The target is an HD domain-containing protein from Thermoplasmata.

Target sequence: MLSRDEAIKLLKKYVKDERLLKKSIITELLLRNIAKILREDEELWGLTGLLHNLDYDYTKDNPEKRGSLSANLLENLLPENSINAIKANNYMHTDYIPISSLDKSLISTSELAGFIVTVVQSMPSHHLSEVDIDTLLAKFNDQNFATKSNRNKIKLCEDVGLNLKNYFNLALITLRPISDKLDL

Starting binder sequence: SFEEAYERVKGRPLTPENVREIMRELEEEHRRKGKLSKAGTPLYAILMALARYLEHGMNPREALRVLLSEAEEKYRDFIRRLFEFQLKSVERSQ

Predicted starting complex, target first:
């Protein structure tokens, strides 16, 4: 399994979009802390999140291949369970259903990362410091806000034992200390 | 196959409990065989969304209509065929 420094270098080689880089790092950090709570492998889970969208630019015209191409690029760099989770993130096209806690947590955190970025950008300061748990819950329950966010995927956290309120609190605790580094 | 997916759903009312039970059957098949049939994977994905709608109090007709409105165009006929009985069984309650 490659190091985090090697993984960041690989990510920046394949992903040029700043928003996607940000989402990838958010997904990594969330998965590390969820893995800690679930007594799972923090490094394995983190790197899975960091690299799960590696093929995004190469699958824009072929979204059915998303996940599969990343899995091919990451073959021999990540363990099989990470590769399966990356495929399961696009389960409608990859024939890999999301059964494991890693599978479900990746889907959920990937979607939550995008949702949090959208919430932060909707705030007057564009800064995470204005976002508390009540803000996240209100925005999540507002059907007219962030209509591209798949709230059912975010709620997969419940299938791994995290109620939504605690999940959002974990996300804020995870991201606040490093919000300036992530331009949040 | 589609027939296997259809047989799993046609005789079962769409309740949260039944949907979750079908999901567990598919998970067990995947564990035993290492994969699902070609129709099994999209069925599982559909059931994940449907389970959450039903668990939040949406009735089956409304849940299926929301699912159809959110589905990619290429999967809408698949969903209509899978749940044809459940979709038709509510027409008399209009």
């Amino acid at each position: 399994m490659l190091s985090r420094d090697e993984a960041i270098k690989l990510l920046k080689k394949y992903v040029k979009d700043e928003r996607l880089l940000k989402k990838s790092i958010i997904t990594e950090l969330l998965l590390r802390n969820i893995a800690k709570i679930l007594r799972e492998d923090e490094e394995l889970w983190g790197l899975t999140g960091l690299l799960h969208n590696l093929d995004y630019d190469y699958t824009k015209d072929n979204p059915e291949k998303r996940g599969s191409l990343s899995a091919n690029l990451l073959e021999n760099l990540l363990p099989e369970n990470s590769i399966n989770a990356i495929k399961a993130n696009n389960y409608m096209h990859t024939d890999y259903i999301p059964i494991s806690s890693l599978d479900k947590s990746l889907i959920s955190t990937s979607e939550l990362a995008g949702f949090i970025v959208t919430v932060v950008q909707s705030m007057p300061s564009h800064h995470l410091s204005e976002v508390d748990i009540d803000t996240l819950l209100a925005k999540f329950n507002d059907q007219n806000f962030a209509t591209k966010s798949n709230r059912n995927k975010i709620k997969l956290c419940e299938d791994v034992g995290l109620n939504l309120k605690n999940y959002f609190n974990l996300a804020l605790i995870t991201l606040r200390p490093i919000s300036d580094k992530l331009d949040l | 196959s589609f027939e296997e997916a259809y047989e799993r759903v046609k005789g079962r009312p769409l309740t949260p409990e039944n949907v979750r039970e079908i999901m567990r059957e598919l998970e067990e098949e995947h564990r035993r065989k290492g994969k699902l049939s070609k129709a099994g994977t999209p069925l599982y994905a559909i059931l994940m969304a449907l389970a959450r709608y039903l668990e939040h109090g949406m009735n089956p007709r409304e849940a299926l209509r929301v699912l159809l409105s959110e589905a990619e165009e290429k999967y809408r006929d698949f969903i209509r065929r899978l749940f044809e009985f459940q979709l038709k069984s509510v027409e008399r309650s209009q």

All structures and binding outcomes described here come from computational prediction, not from measurement.

## Mutant 1: positions 27 and 44

The binder receives asparagine in place of Glu27 and leucine in place of Tyr44. In the starting design, Glu27 on helix 2 rests against the target's Ile99, and Tyr44 on helix 3 covers its Ile97 and Pro98. Computed binding goes down sharply, and the mutant has no reliably modelled placement. Both new side chains are shorter and may leave this nonpolar target loop poorly covered, though their effects cannot be separated.

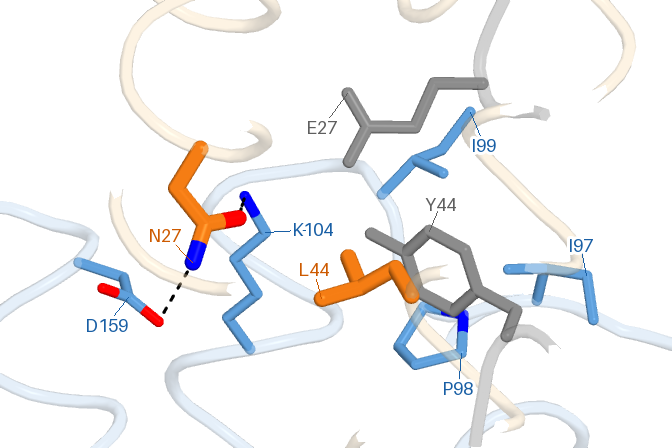
Leucine in place of Tyr44 and asparagine in place of Glu27, with old side chains gray, new ones orange and target residues, including Ile97, Pro98 and Ile99, blue. Throughout, dashed lines are the polar contacts of just the one model drawn; a bond that most other predictions lack is treated as absent in the text.

## Mutant 2: positions 36 and 48

Arginine in place of Leu36 comes together with valine in place of Met48. Leu36, in a binder loop, touches the target's Ile97, while Met48 on helix 3 reaches its Pro98 and Leu156. Computed binding goes down, leaving the arrangement of the complex uncertain. Either a charge beside Ile97 or the shorter reach of valine could be responsible.

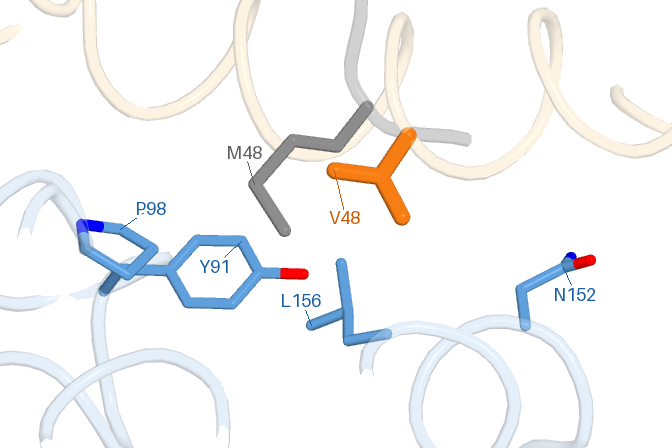
Valine in place of Met48, with the target's Tyr91, Pro98, Asn152 and Leu156.

## Mutant 3: position 49

This mutant has isoleucine in place of Ala49, a helix 3 residue with no consistent target contact. Computed binding goes down. No dependable pose emerges to explain why, but the larger side chain may be hard to accommodate in this version of the interface.

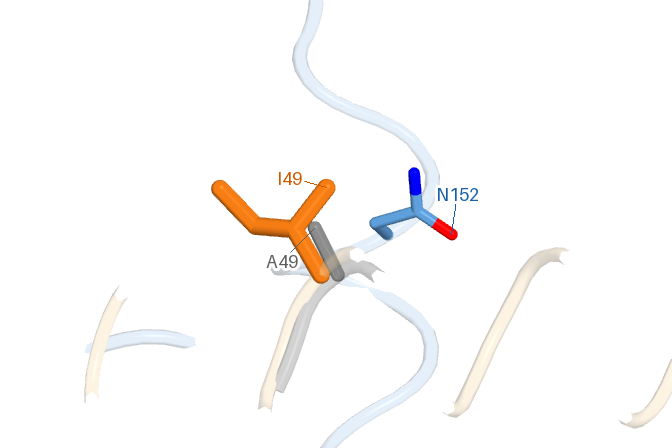
Isoleucine in place of Ala49, superimposed on the starting design's pose, near the target's Asn152.

## Mutant 4: position 53

Tyr53, further along helix 3, lies against the target's Asn152. With serine in place of Tyr53, computed binding goes down and the binder's position becomes unclear. Serine keeps a hydroxyl group but lacks the ring, which suggests that the ring's broad surface matters.

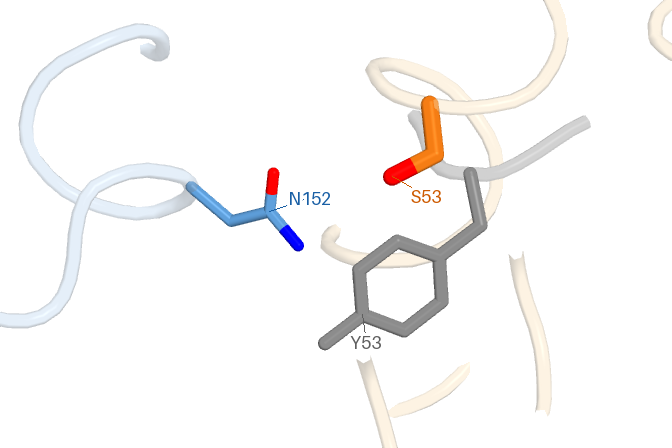
Serine in place of Tyr53, near the target's Asn152.

## Mutant 5: position 52

The replacement is lysine in place of Arg52 on helix 3. The arginine touches the target's Asn152, Lys155 and Leu156 and forms salt bridges with its Glu158 and Asp159. Computed binding goes up, and this mutant becomes the current lead.

Lys52 keeps those partners and adds a hydrogen bond to the backbone of Lys155, although the binder's Thr41 draws away from the target's Asp95 and Ile97. A compact amino group may fit this acidic site more easily than arginine's broad guanidinium while supplying the same charge.

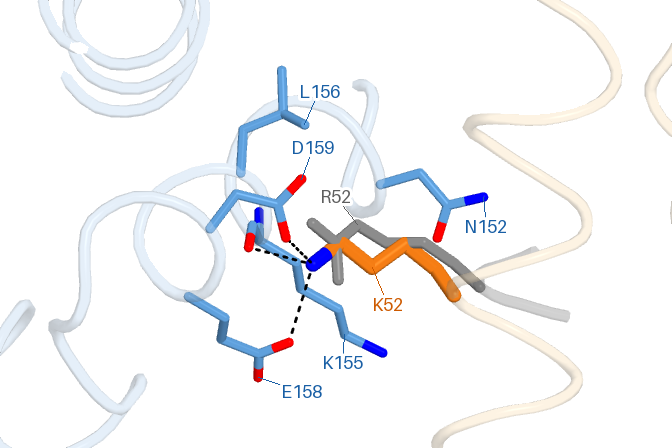
Lysine in place of Arg52, with the target's Asn152, Lys155, Leu156, Glu158 and Asp159.

## Mutant 6: position 63

The current lead is given serine in place of Ala63, which sits on helix 4 away from the target. Computed binding stays about level, and the replacement is not retained. Serine makes no lasting target contact either, as fits a small change outside the interface. A new hydrogen bond from the backbone of the binder's Ala49 to the target's Asn152 brings no evident benefit.

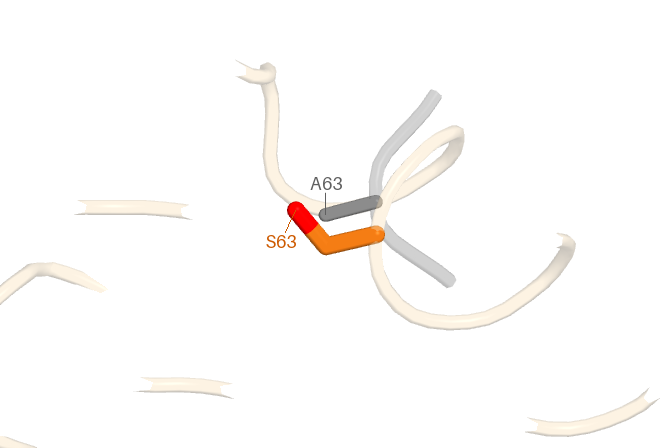
Serine in place of Ala63, with no target residue near enough to show.

## Mutant 7: position 49

Isoleucine in place of Ala49 is now tested alongside Lys52, in a design where the alanine just grazes the target's Asn152. Computed binding goes down relative to the current lead.

Ile49 does pack against Asn152, and the binder's Glu70 gains a hydrogen bond to it. However, Met48 loses the target's Leu156, and Lys52 loses both Asn152 and its hydrogen bond to the Lys155 backbone. In this setting, the added bulk seems to make its contact at its neighbours' expense.

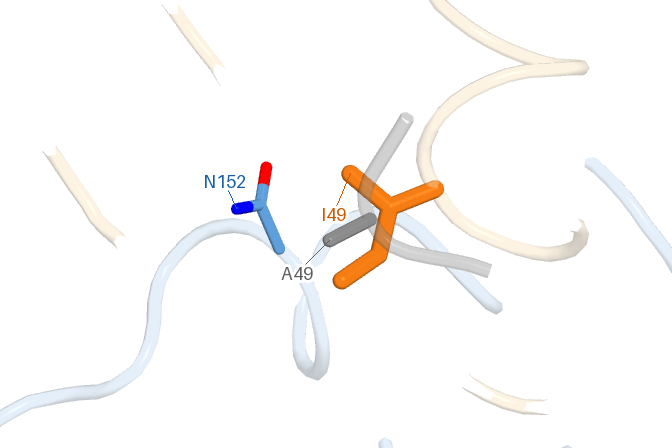
Isoleucine in place of Ala49, beside the target's Asn152.

## Mutant 8: position 53

Here isoleucine stands in place of Tyr53, whose side chain meets the target's Asn152. Computed binding goes down steeply, and the modelled complex is too uncertain to assign contacts. Since neither a small polar residue nor a branched hydrophobic one substitutes for tyrosine, its flat ring probably suits the asparagine's amide or supports the binder's own fold.

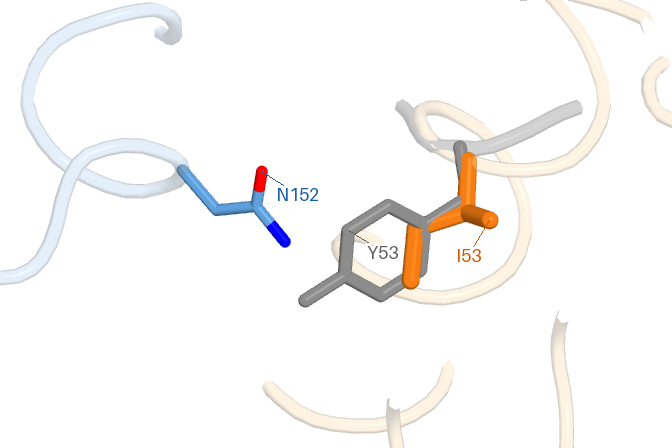
Isoleucine in place of Tyr53, superimposed on the current lead's pose, near the target's Asn152.

## Mutant 9: position 41

Thr41 on helix 3 lightly brushes the target's Tyr91, Met92, Asp95 and Ile97. With alanine in place of Thr41, computed binding goes down. Ala41 still skims Asp95 and Ile97 but no longer reaches Tyr91 or Met92. Even loosely fitted, threonine apparently fills useful space, and it offers a hydroxyl near Asp95.

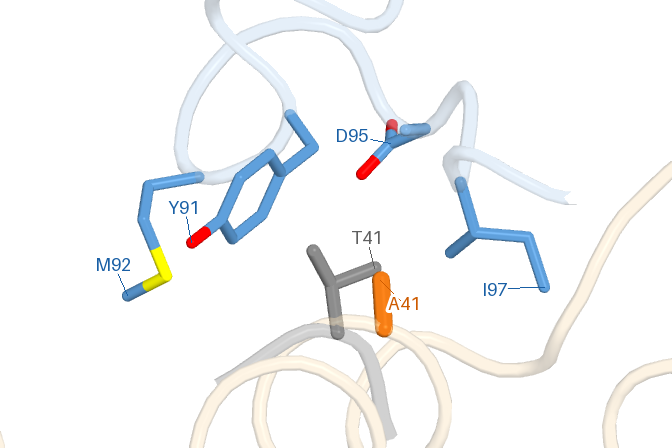
Alanine in place of Thr41, with the target's Tyr91, Met92, Asp95 and Ile97.

## Mutant 10: positions 56 and 58

This mutant combines glutamine in place of His56 with aspartate in place of Met58. In the current lead, His56 on helix 3 hydrogen bonds to the target's Glu158, while Met58 lies in a loop clear of the target. Computed binding goes down. Gln56 bonds to the target's Lys155 instead, and Asp58 finds no partner. The exchanged hydrogen bond or the added negative charge might account for the decline.

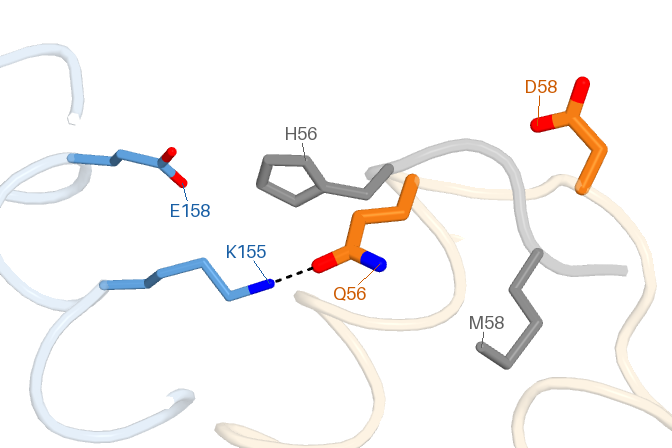
Glutamine in place of His56 and aspartate in place of Met58, with the target's Lys155 and Glu158.

## Mutant 11: position 30

His30 on helix 2 lies against the target's Ile97 and Ile99 and hydrogen bonds to the backbone of its Asp95. With serine in place of His30, computed binding goes up, giving a new current lead that also carries Lys52.

Ser30 retains only the contact with Ile97, and Lys52 slips off the target's Leu156. In exchange, the binder's Arg31 settles against Ile99 and its Lys35 against Asp95 and Tyr96. Removing the histidine ring plausibly lets this part of the binder nestle closer to the target loop.

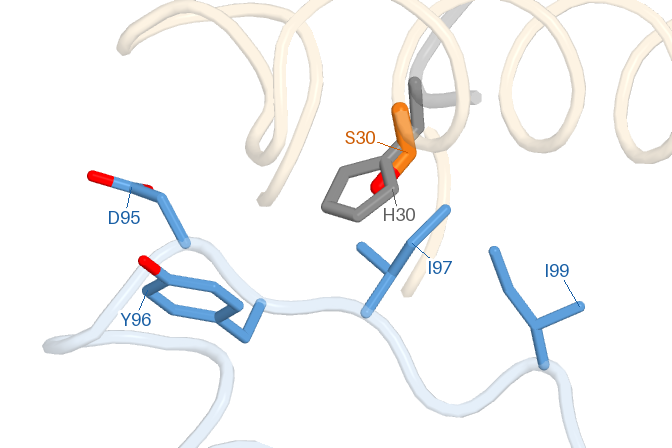
Serine in place of His30, with the target's Asp95, Tyr96, Ile97 and Ile99.

## Mutant 12: position 58

Aspartate in place of Met58, a loop residue without a stable target partner, is now tested alone. Computed binding goes down. Asp58 also stays off the target, so contacts do not explain the result. The effect may be indirect, through the loop's shape or charge, and may have contributed in mutant 10 as well.

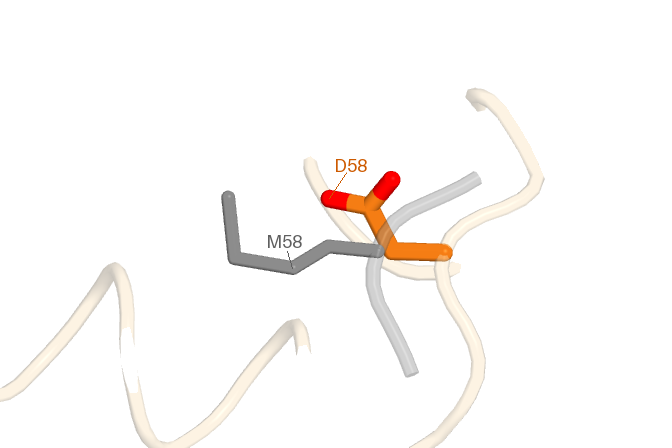
Aspartate in place of Met58, with no target residue within close range.

## Mutant 13: position 44

The binder takes glutamate in place of Tyr44, which covers the target's Ile97 and Pro98. Computed binding goes down by a wide margin, with no trustworthy docking of the mutant. A carboxylate is a poor partner for these nonpolar side chains. Together with mutant 1, which had leucine here, this suggests a need for a large aromatic surface.

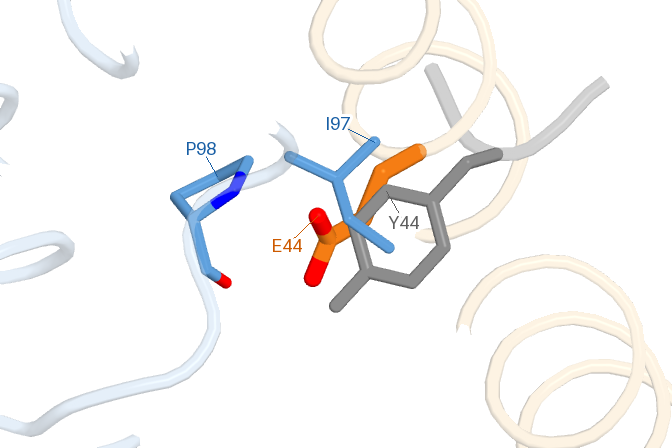
Glutamate in place of Tyr44, superimposed on the current lead's pose, near the target's Ile97 and Pro98.

## Mutant 14: positions 42 and 49

Helix 3 receives alanine in place of Pro42 and leucine in place of Ala49. Pro42 rests on the target's Met92, and Ala49 scarcely reaches its Asn152. Computed binding goes up, and both replacements join the current lead.

Leu49 packs against Asn152, while Ala42 only grazes Met92. The binder's Lys38 now meets the target's Asp95 and hydrogen bonds to its His93 backbone. Meanwhile Arg20 loses its salt bridge to the target's Asp159, Ala45 leaves Tyr91, and Lys52 gives up its bond to the Lys155 backbone. Removing proline may let the helix resettle and accept a larger residue at 49, but neither replacement can be credited alone.

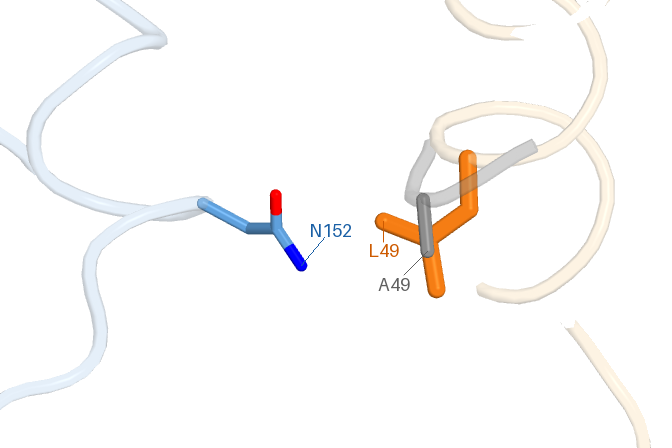
Leucine in place of Ala49, beside the target's Asn152.

## Mutant 15: position 49

This mutant has isoleucine in place of Leu49, which sits against the target's Asn152. Computed binding is essentially unchanged, so the current lead keeps leucine. Ile49 makes the same contact, and the binder's Arg20 regains its salt bridge to the target's Asp159.

Isoleucine, unfavorable in mutants 3 and 7, here matches leucine. Tolerance for bulk at 49 therefore seems to depend on the surrounding design, which now includes Ser30 and Ala42.

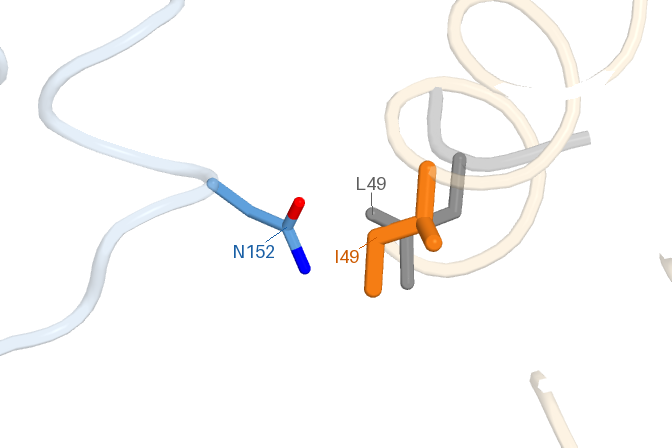
Isoleucine in place of Leu49, beside the target's Asn152.

## What the predictions favor

The best design is mutant 14, which carries Ser30, Ala42, Leu49 and Lys52. Its computed binding is far above that of the starting design, and its interface is modelled with confidence.

Best binder sequence: SFEEAYERVKGRPLTPENVREIMRELEEESRRKGKLSKAGTALYAILMLLAKYLEHGMNPREALRVLLSEAEEKYRDFIRRLFEFQLKSVERSQ

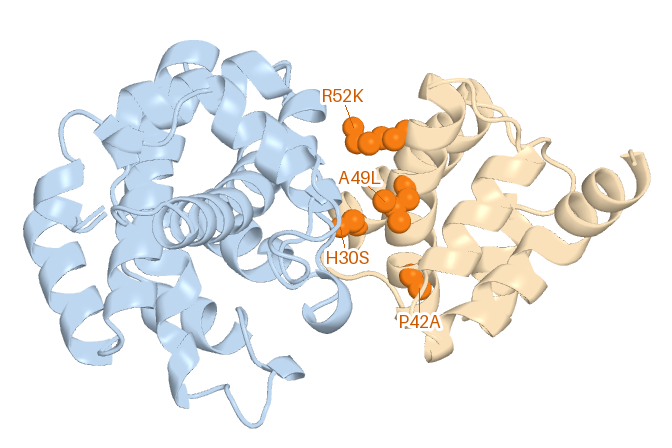
The whole complex, with the target pale blue, the binder pale orange and side chains that differ from the start as orange spheres.

Along the target's stretch from Tyr91 to Ile99, the predictions favor nonpolar cover with polar partners for Asp95. The binder's Tyr44 and Leu36 rest on Ile97, Met48 bridges Pro98 and Leu156, Glu27 and Arg31 meet Ile99, and Tyr75 touches Met92. Asp95 takes a salt bridge from Lys38, a hydrogen bond from Thr41 and a backbone hydrogen bond from Leu36. Small serine is preferred to histidine at binder position 30.

On the target helix from Asn152 to Asp159, the predictions favor lysine over arginine at binder position 52, facing Glu158 and Asp159. Leucine or isoleucine at 49 can cover Asn152, though bulk there fares well only in designs with Ser30 and Ala42.

The models argue against giving up tyrosine at 44 or 53, even though Tyr53 is not among the best design's steady contacts. They also disfavor trimming Thr41 to alanine, placing aspartate at 58, and combining arginine at 36 with valine at 48.